Client: The target is a transcriptional regulator from Bacillota: MEELMIPGMKNIDYDKTADNVARFLTDKRYYPRLCKIYQQASPEFIQSPSLSGMPGGSIGNSNEEKLVKYLYAKSIVDGVADTYDKGSVELKVVLDNTLGKISAVEAMIKLHFENTRYYQVKKRALNEFADGLEMKVNCPDLHVYC

The starting minibinder is: MSYAEKAIEEINKIIAILEKKGGGTLSKKEKKEMLKYAKKIKKFIKAIGGSKKMQVIINNLIEEIQKPEADVKLLLLVLEYLKSAFKNQ

The predicted pose of the binder on its target:
């Protein structure tokens, strides 16, 4: 049995990818948790002399783990923000709706779409987000492949 | 010279640029030179089988250097951590 492979071509399950992106952005175990880590660690790092001075060195796993968590959270928050900033008008509006900043009705009004059209556009926009995020430093690949 | 020692050498080159500056915004030329050294450090981390934590840290360093308003205090903090980590290799 012989199988021909075409390099660089993978099939994306667009429906499952859109669902995965929405879950990543809204499930408290993922993006919302990283936002909280970034917020909490940022003021603490600025004002904490033990981390900024490191006068016993980075002894113990606690200080290393805080730094790594902060840098990872920072990378994700920055990557999401950059993907948003460089995204289409549709991506920006869909992300605002997905993140709970506006309702679906408000998003439909902003884009001048009816309900059916909006949900088609939403799936495309969430896939556009996965495409953009994958290219950001330390950001995950949210695509689901067939 | 070991990969850890080579990495520490590159780290010290970046620290020297930051210390010579004495303040102010990093120039385009300074950033380009610092990126050259940071990319070498990344290669050395890969060569020693560096952890995913080390990869996150070096990738964040490289990204921060490229920012228009790079945070020099954060850069120095990350560089000192990396140097300590390589010494404990």
């Amino acid at each position: 049995m012989e199988e021909l492979m075409i390099p660089g071509m993978k099939n994306i399950d667009y429906d499952k990818t859109a669902d995965n992106v929405a879950r990543f952005l809204t499930d408290k175990r993922y993006y919302p948790r990283l936002c909280k880590i970034y917020q909490q660690a940022s003021p603490e790092f600025i004002q904490s002399p033990s981390l900024s001075g490191m006068p016993g060195g980075s002894i113990g796993n606690s200080n290393e783990e805080k730094l790594v968590k902060y840098l990872y959270a920072k990378s994700i928050v920055d990557g999401v923000a950059d993907t948003y900033d460089k995204g289409s008008v549709e991506l920006k509006v869909v992300l605002d709706n997905t993140l709970g900043k506006i309702s679906a009705v408000e998003a439909m009004i902003k884009l001048h779409f009816e309900n059916t059209r909006y949900y088609q556009v939403k799936k495309r926009a969430l896939n556009e987000f996965a495409d953009g995020l994958e290219m950001k430093v330390n950001c995950p690949d949210l695509h689901v492949y067939c | 010279m070991s990969y850890a020692e080579k990495a520490i050498e590159e780290i010290n080159k970046i620290i020297a640029i930051l210390e010579k500056k004495g303040g102010g915004t990093l120039s385009k030329k300074e950033k380009k030179e610092m990126l050259k050294y940071a990319k070498k450090i990344k290669k050395f981390i890969k060569a020693i089988g560096g952890s995913k934590k080390m990869q996150v840290i070096i990738n964040n360093l490289i990204e921060e250097i490229q920012k228009p308003e790079a945070d020099v205090k954060l850069l120095l903090l990350v560089l000192e951590y990396l140097k300590s980590a390589f010494k404990n290799q």

How does it sit?

Consultant: Every structure and binding effect here is computed, not measured. The binder uses helices 3 and 4. Its K53, V56, I57 and N60 cover a hydrophobic patch around target V68 and L71, while its Y81 lies against target E64 and L67. Hydrogen bonds reach target S75 and N138, and salt bridges reach target K74 and D78. Each candidate is compared with the best design so far, the reference.

Client: What does K53->N + V56->I do?

Consultant: Predicted affinity is far higher, and this becomes the reference. On helix 3, N53 keeps lysine's contact with target V68 and adds a hydrogen bond to target E64. Binder I56 trades target L71 and Y72 for V68, still holding N138. Neither change can be credited alone.

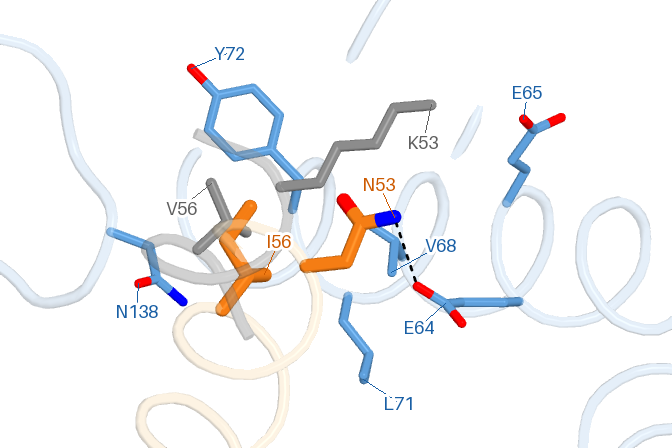
K53->N + V56->I near target E64, V68 and N138, with old side chains gray, new ones orange and target residues blue. In every panel, a dashed line is a polar contact in that particular model; a bond that most other predictions lack is treated as absent in the text.

Client: And K39->R?

Consultant: It is predicted to be harmless, but no help. Neither side chain on this part of helix 2 steadily touches the target, and K39 stays.

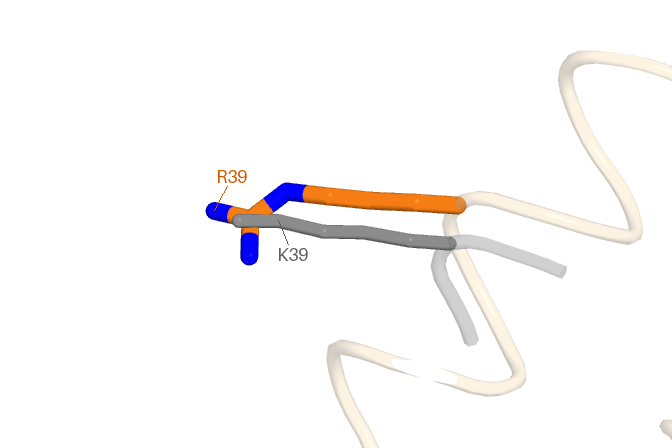
K39->R, with no target residue close enough to draw.

Client: What about I57->Q?

Consultant: That is a far poorer predicted binder, with no reliable placement on the target. Binder I57 rests on target V68 and L71, a greasy surface that probably suits a polar amide badly.

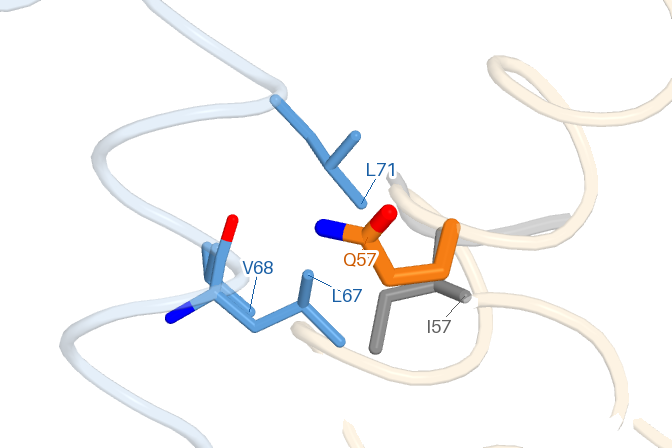
I57->Q laid onto the reference pose, near target L67, V68 and L71.

Client: And I57->M?

Consultant: This candidate is predicted to bind more tightly and becomes the reference. Methionine keeps target V68 and exchanges L71 for E64. Binder N53 gains a hydrogen bond to target E65, and binder L74 meets target Y70 and L71. A flexible nonpolar chain may let its neighbours settle better.

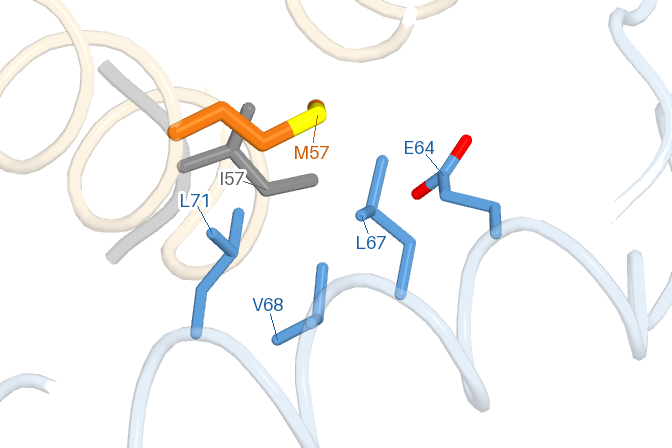
I57->M beside target E64, V68 and L71.

Client: How does N88->Y fare?

Consultant: Predicted affinity is about the same. Tyrosine reaches from helix 4 to target P55, where asparagine has no steady partner, but the contact brings no evident benefit. N88 stays.

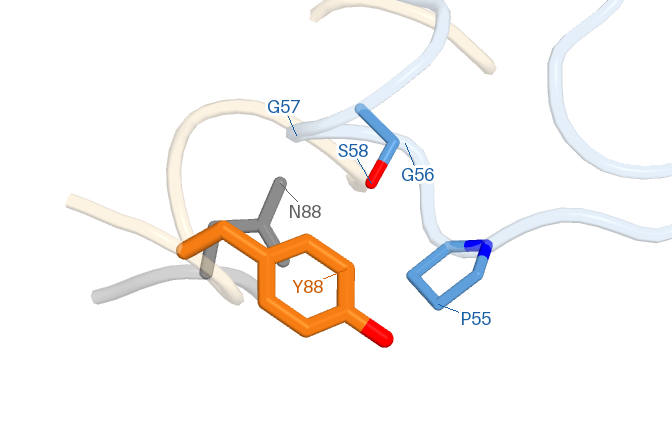
N88->Y near target P55 through S58.

Client: What happens with K67->R?

Consultant: The change is predicted to be neutral and is not kept. Either positive side chain in this loop pairs with target D78 while sitting near the like charge of target K74.

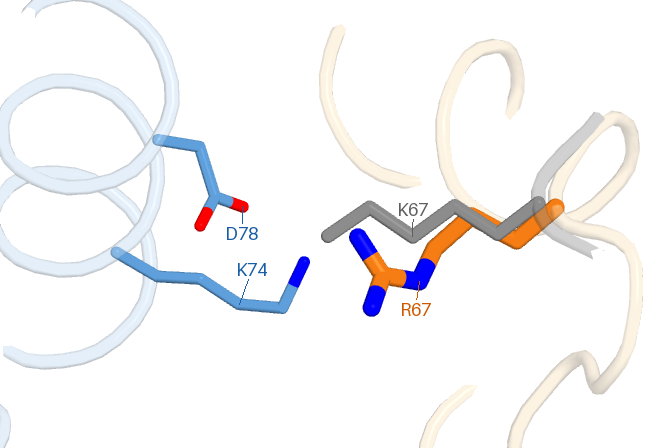
K67->R with target K74 and D78.

Client: And I45->H?

Consultant: Predicted binding is essentially unchanged, so the reference stands. Neither residue engages the target from helix 2, although binder M57 picks up target L71.

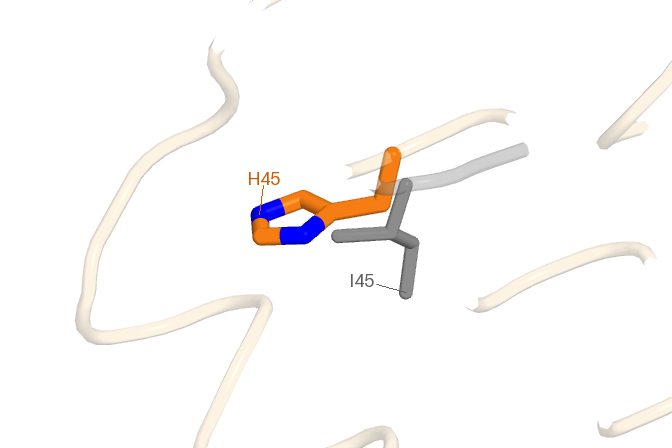
I45->H, with no target residue within drawing distance.

Client: What about L74->V?

Consultant: It is predicted to be very harmful, leaving no dependable binding arrangement. Binder L74 on helix 4 nestles against target Y70, L71 and K74. Valine is also hydrophobic, but probably too short to fill that space.

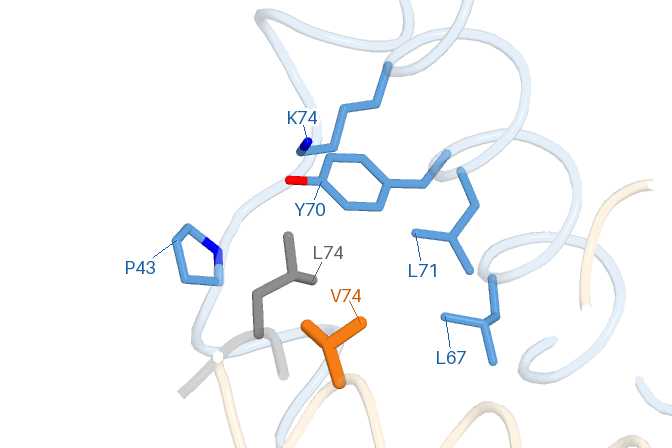
L74->V facing target Y70, L71 and K74.

Client: What comes of N60->L + N88->T?

Consultant: Predicted affinity is far lower. On helix 3, leucine keeps target L71 but gives up asparagine's hydrogen bond to target S75, while position 88 still has no steady partner. The binder shifts, its N53 losing both hydrogen bonds and its I56 leaving target V68. Position 60 is the likelier cause, though the pair cannot establish that.

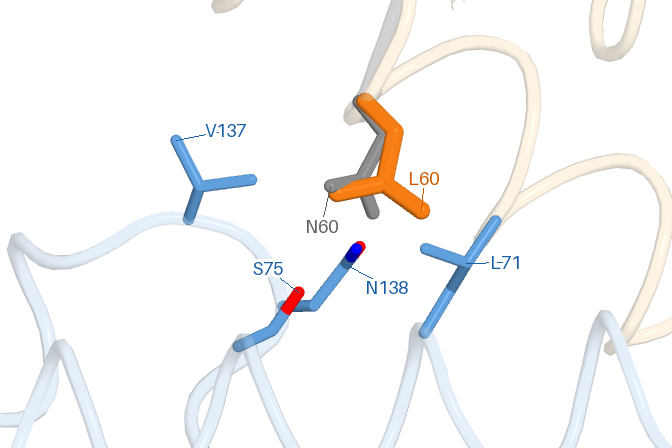
N60->L near target L71 and S75, with the old binder laid onto the new pose.

Client: And N53->S + N59->Y?

Consultant: This candidate is predicted to bind far more weakly. Serine only grazes target E64 and V68, losing the hydrogen bonds to E64 and E65. Farther along helix 3, tyrosine leans on target V137 instead of bonding to N138, which binder I56 also releases. Either set of lost polar links could matter.

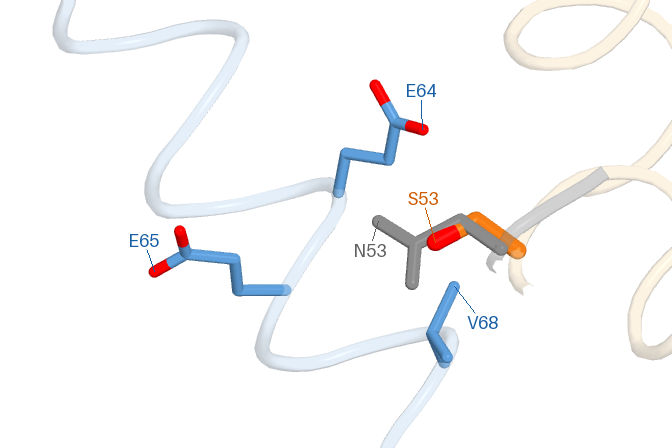
N53->S beside target E64, E65 and V68.

Client: How about Q55->H + I56->T?

Consultant: The pair makes a poorer predicted binder. Histidine loses glutamine's faint touch on target N138. Threonine keeps target V68 but loses both the packing and the backbone hydrogen bond with N138, so a looser hold there may explain the drop.

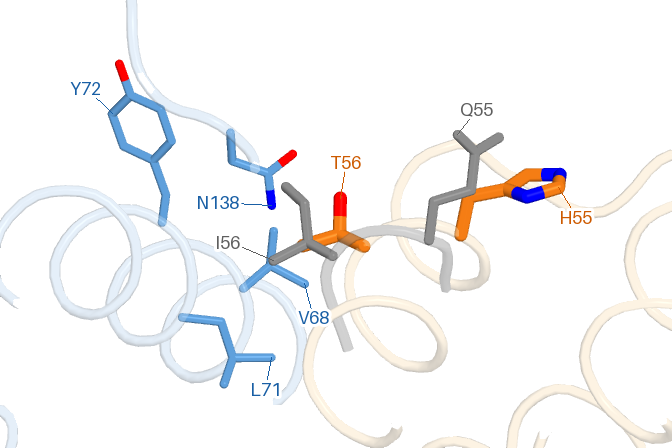
Q55->H + I56->T near target V68 and N138.

Client: What does N53->M do?

Consultant: Predicted affinity is much lower, and no trustworthy placement emerges. Methionine cannot reproduce asparagine's hydrogen bonds to target E64 and E65, which suggests that packing on target V68 is not enough here.

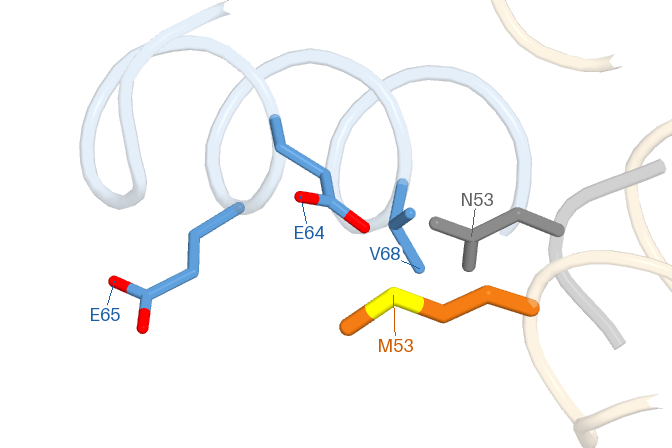
N53->M with target E64, E65 and V68.

Client: And I56->Y + N60->F?

Consultant: Together they are predicted to be very harmful. In the reference, I56 meets target V68 and N138, and N60 meets target L71 and S75. Two rings might crowd this face, but the candidate's placement is too uncertain to read new contacts.

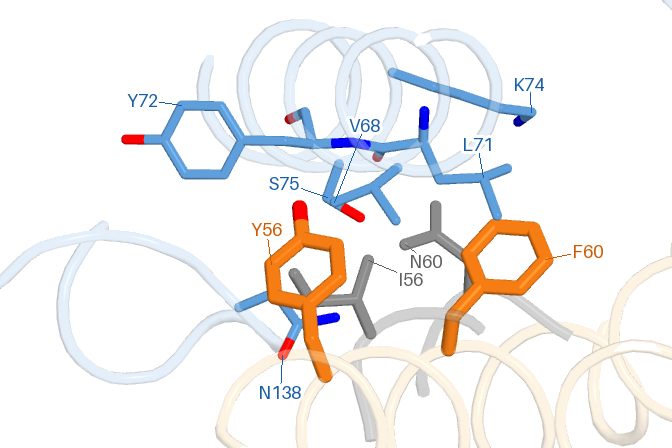
I56->Y + N60->F near target V68, L71, S75 and N138.

Client: What about N60->F alone?

Consultant: It is a better predicted binder and becomes the reference. The ring lies against target L71 and K74, apparently outweighing the lost hydrogen bond to target S75 and the lost salt bridge from binder E64 to target K74. That implicates Y56, alone or beside F60, in the previous result. It also suggests that losing the S75 bond does not by itself explain the L60 candidate.

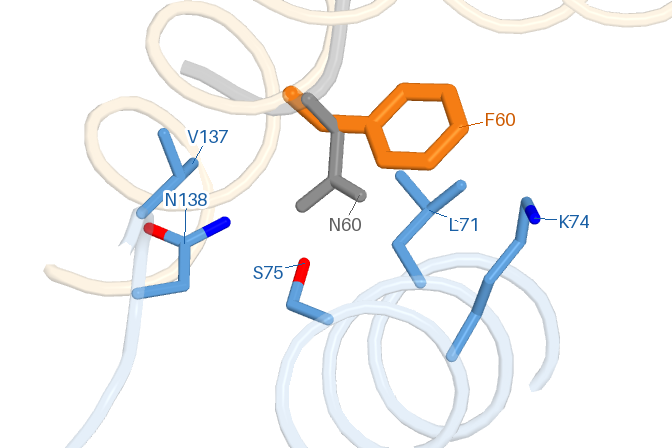
N60->F beside target L71, K74 and S75.

Client: How does M57->H + E80->L fare?

Consultant: It is predicted to bind far more weakly, with no convincing docked position. Binder M57 normally contacts target E64 and V68, and E80 on helix 4 contacts target P49. A polar ring at 57 may fit badly, echoing glutamine, but the changes are not separated.

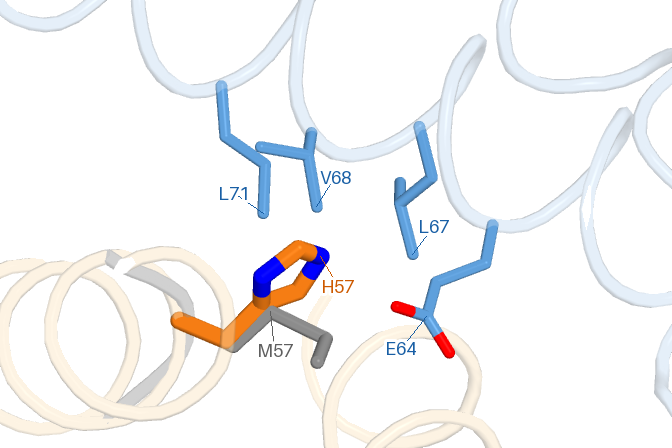
M57->H laid onto the reference pose, near target E64, V68 and L71.

Client: And Y81->F?

Consultant: Predicted affinity holds about level, and Y81 stays. Phenylalanine retains target I46, P49, N63, E64 and L67, while losing S48 and the hydrogen bond to the Q47 backbone. The ring seems to matter more than its hydroxyl.

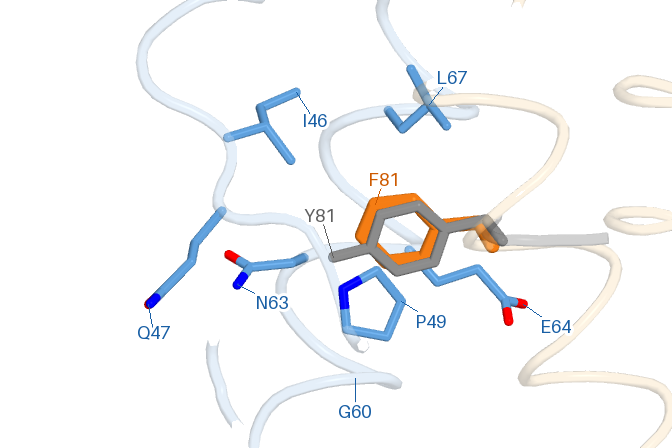
Y81->F among target I46, Q47, P49 and L67.

Client: What about I56->V + K67->R?

Consultant: This is a poorer predicted binder. Both positions keep their partners, though binder N59 loses its hydrogen bond to target N138. Since K67->R alone is neutral in an earlier reference, the smaller valine is the likelier cause.

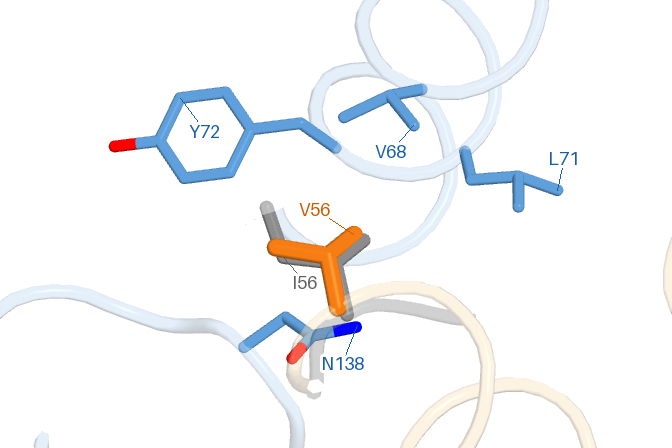
I56->V near target V68 and N138.

Client: Which design comes out best overall?

Consultant: The one carrying K53->N + V56->I + I57->M + N60->F, a far better predicted binder than the start: MSYAEKAIEEINKIIAILEKKGGGTLSKKEKKEMLKYAKKIKKFIKAIGGSKNMQIMINFLIEEIQKPEADVKLLLLVLEYLKSAFKNQ

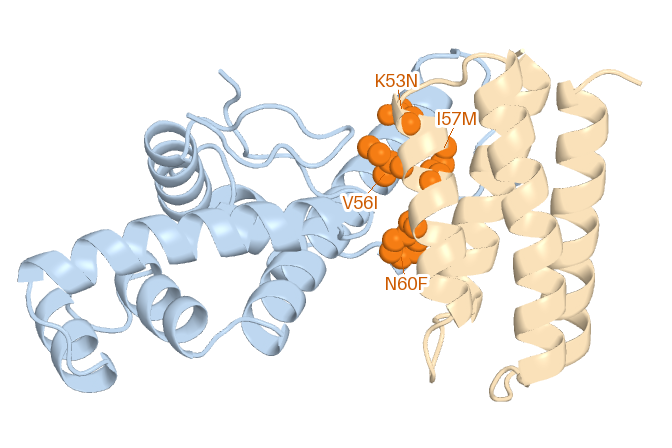
The whole final complex, with the target pale blue, the binder pale orange and side chains that differ from the start as orange spheres.

Client: So what does this target want from a binder?

Consultant: The predictions favor hydrophobic cover over target L67, V68 and L71, edged with hydrogen bonds. On binder helix 3, that means isoleucine at 56, flexible methionine at 57 and aromatic phenylalanine at 60, with N53 bonding to target E64 and E65, and N59 to target N138. On helix 4, they favor leucine's reach at 74 and an aromatic ring at 81, with L77 and V78 completing the surface.

They argue against glutamine at binder position 57, methionine at 53 and valine at 74. Less certainly, because the evidence comes from paired changes, they disfavor serine at 53, histidine at 57, leucine at 60, and smaller or much bulkier residues at 56. The single changes at 39, 45, 67 and 88 make little predicted difference.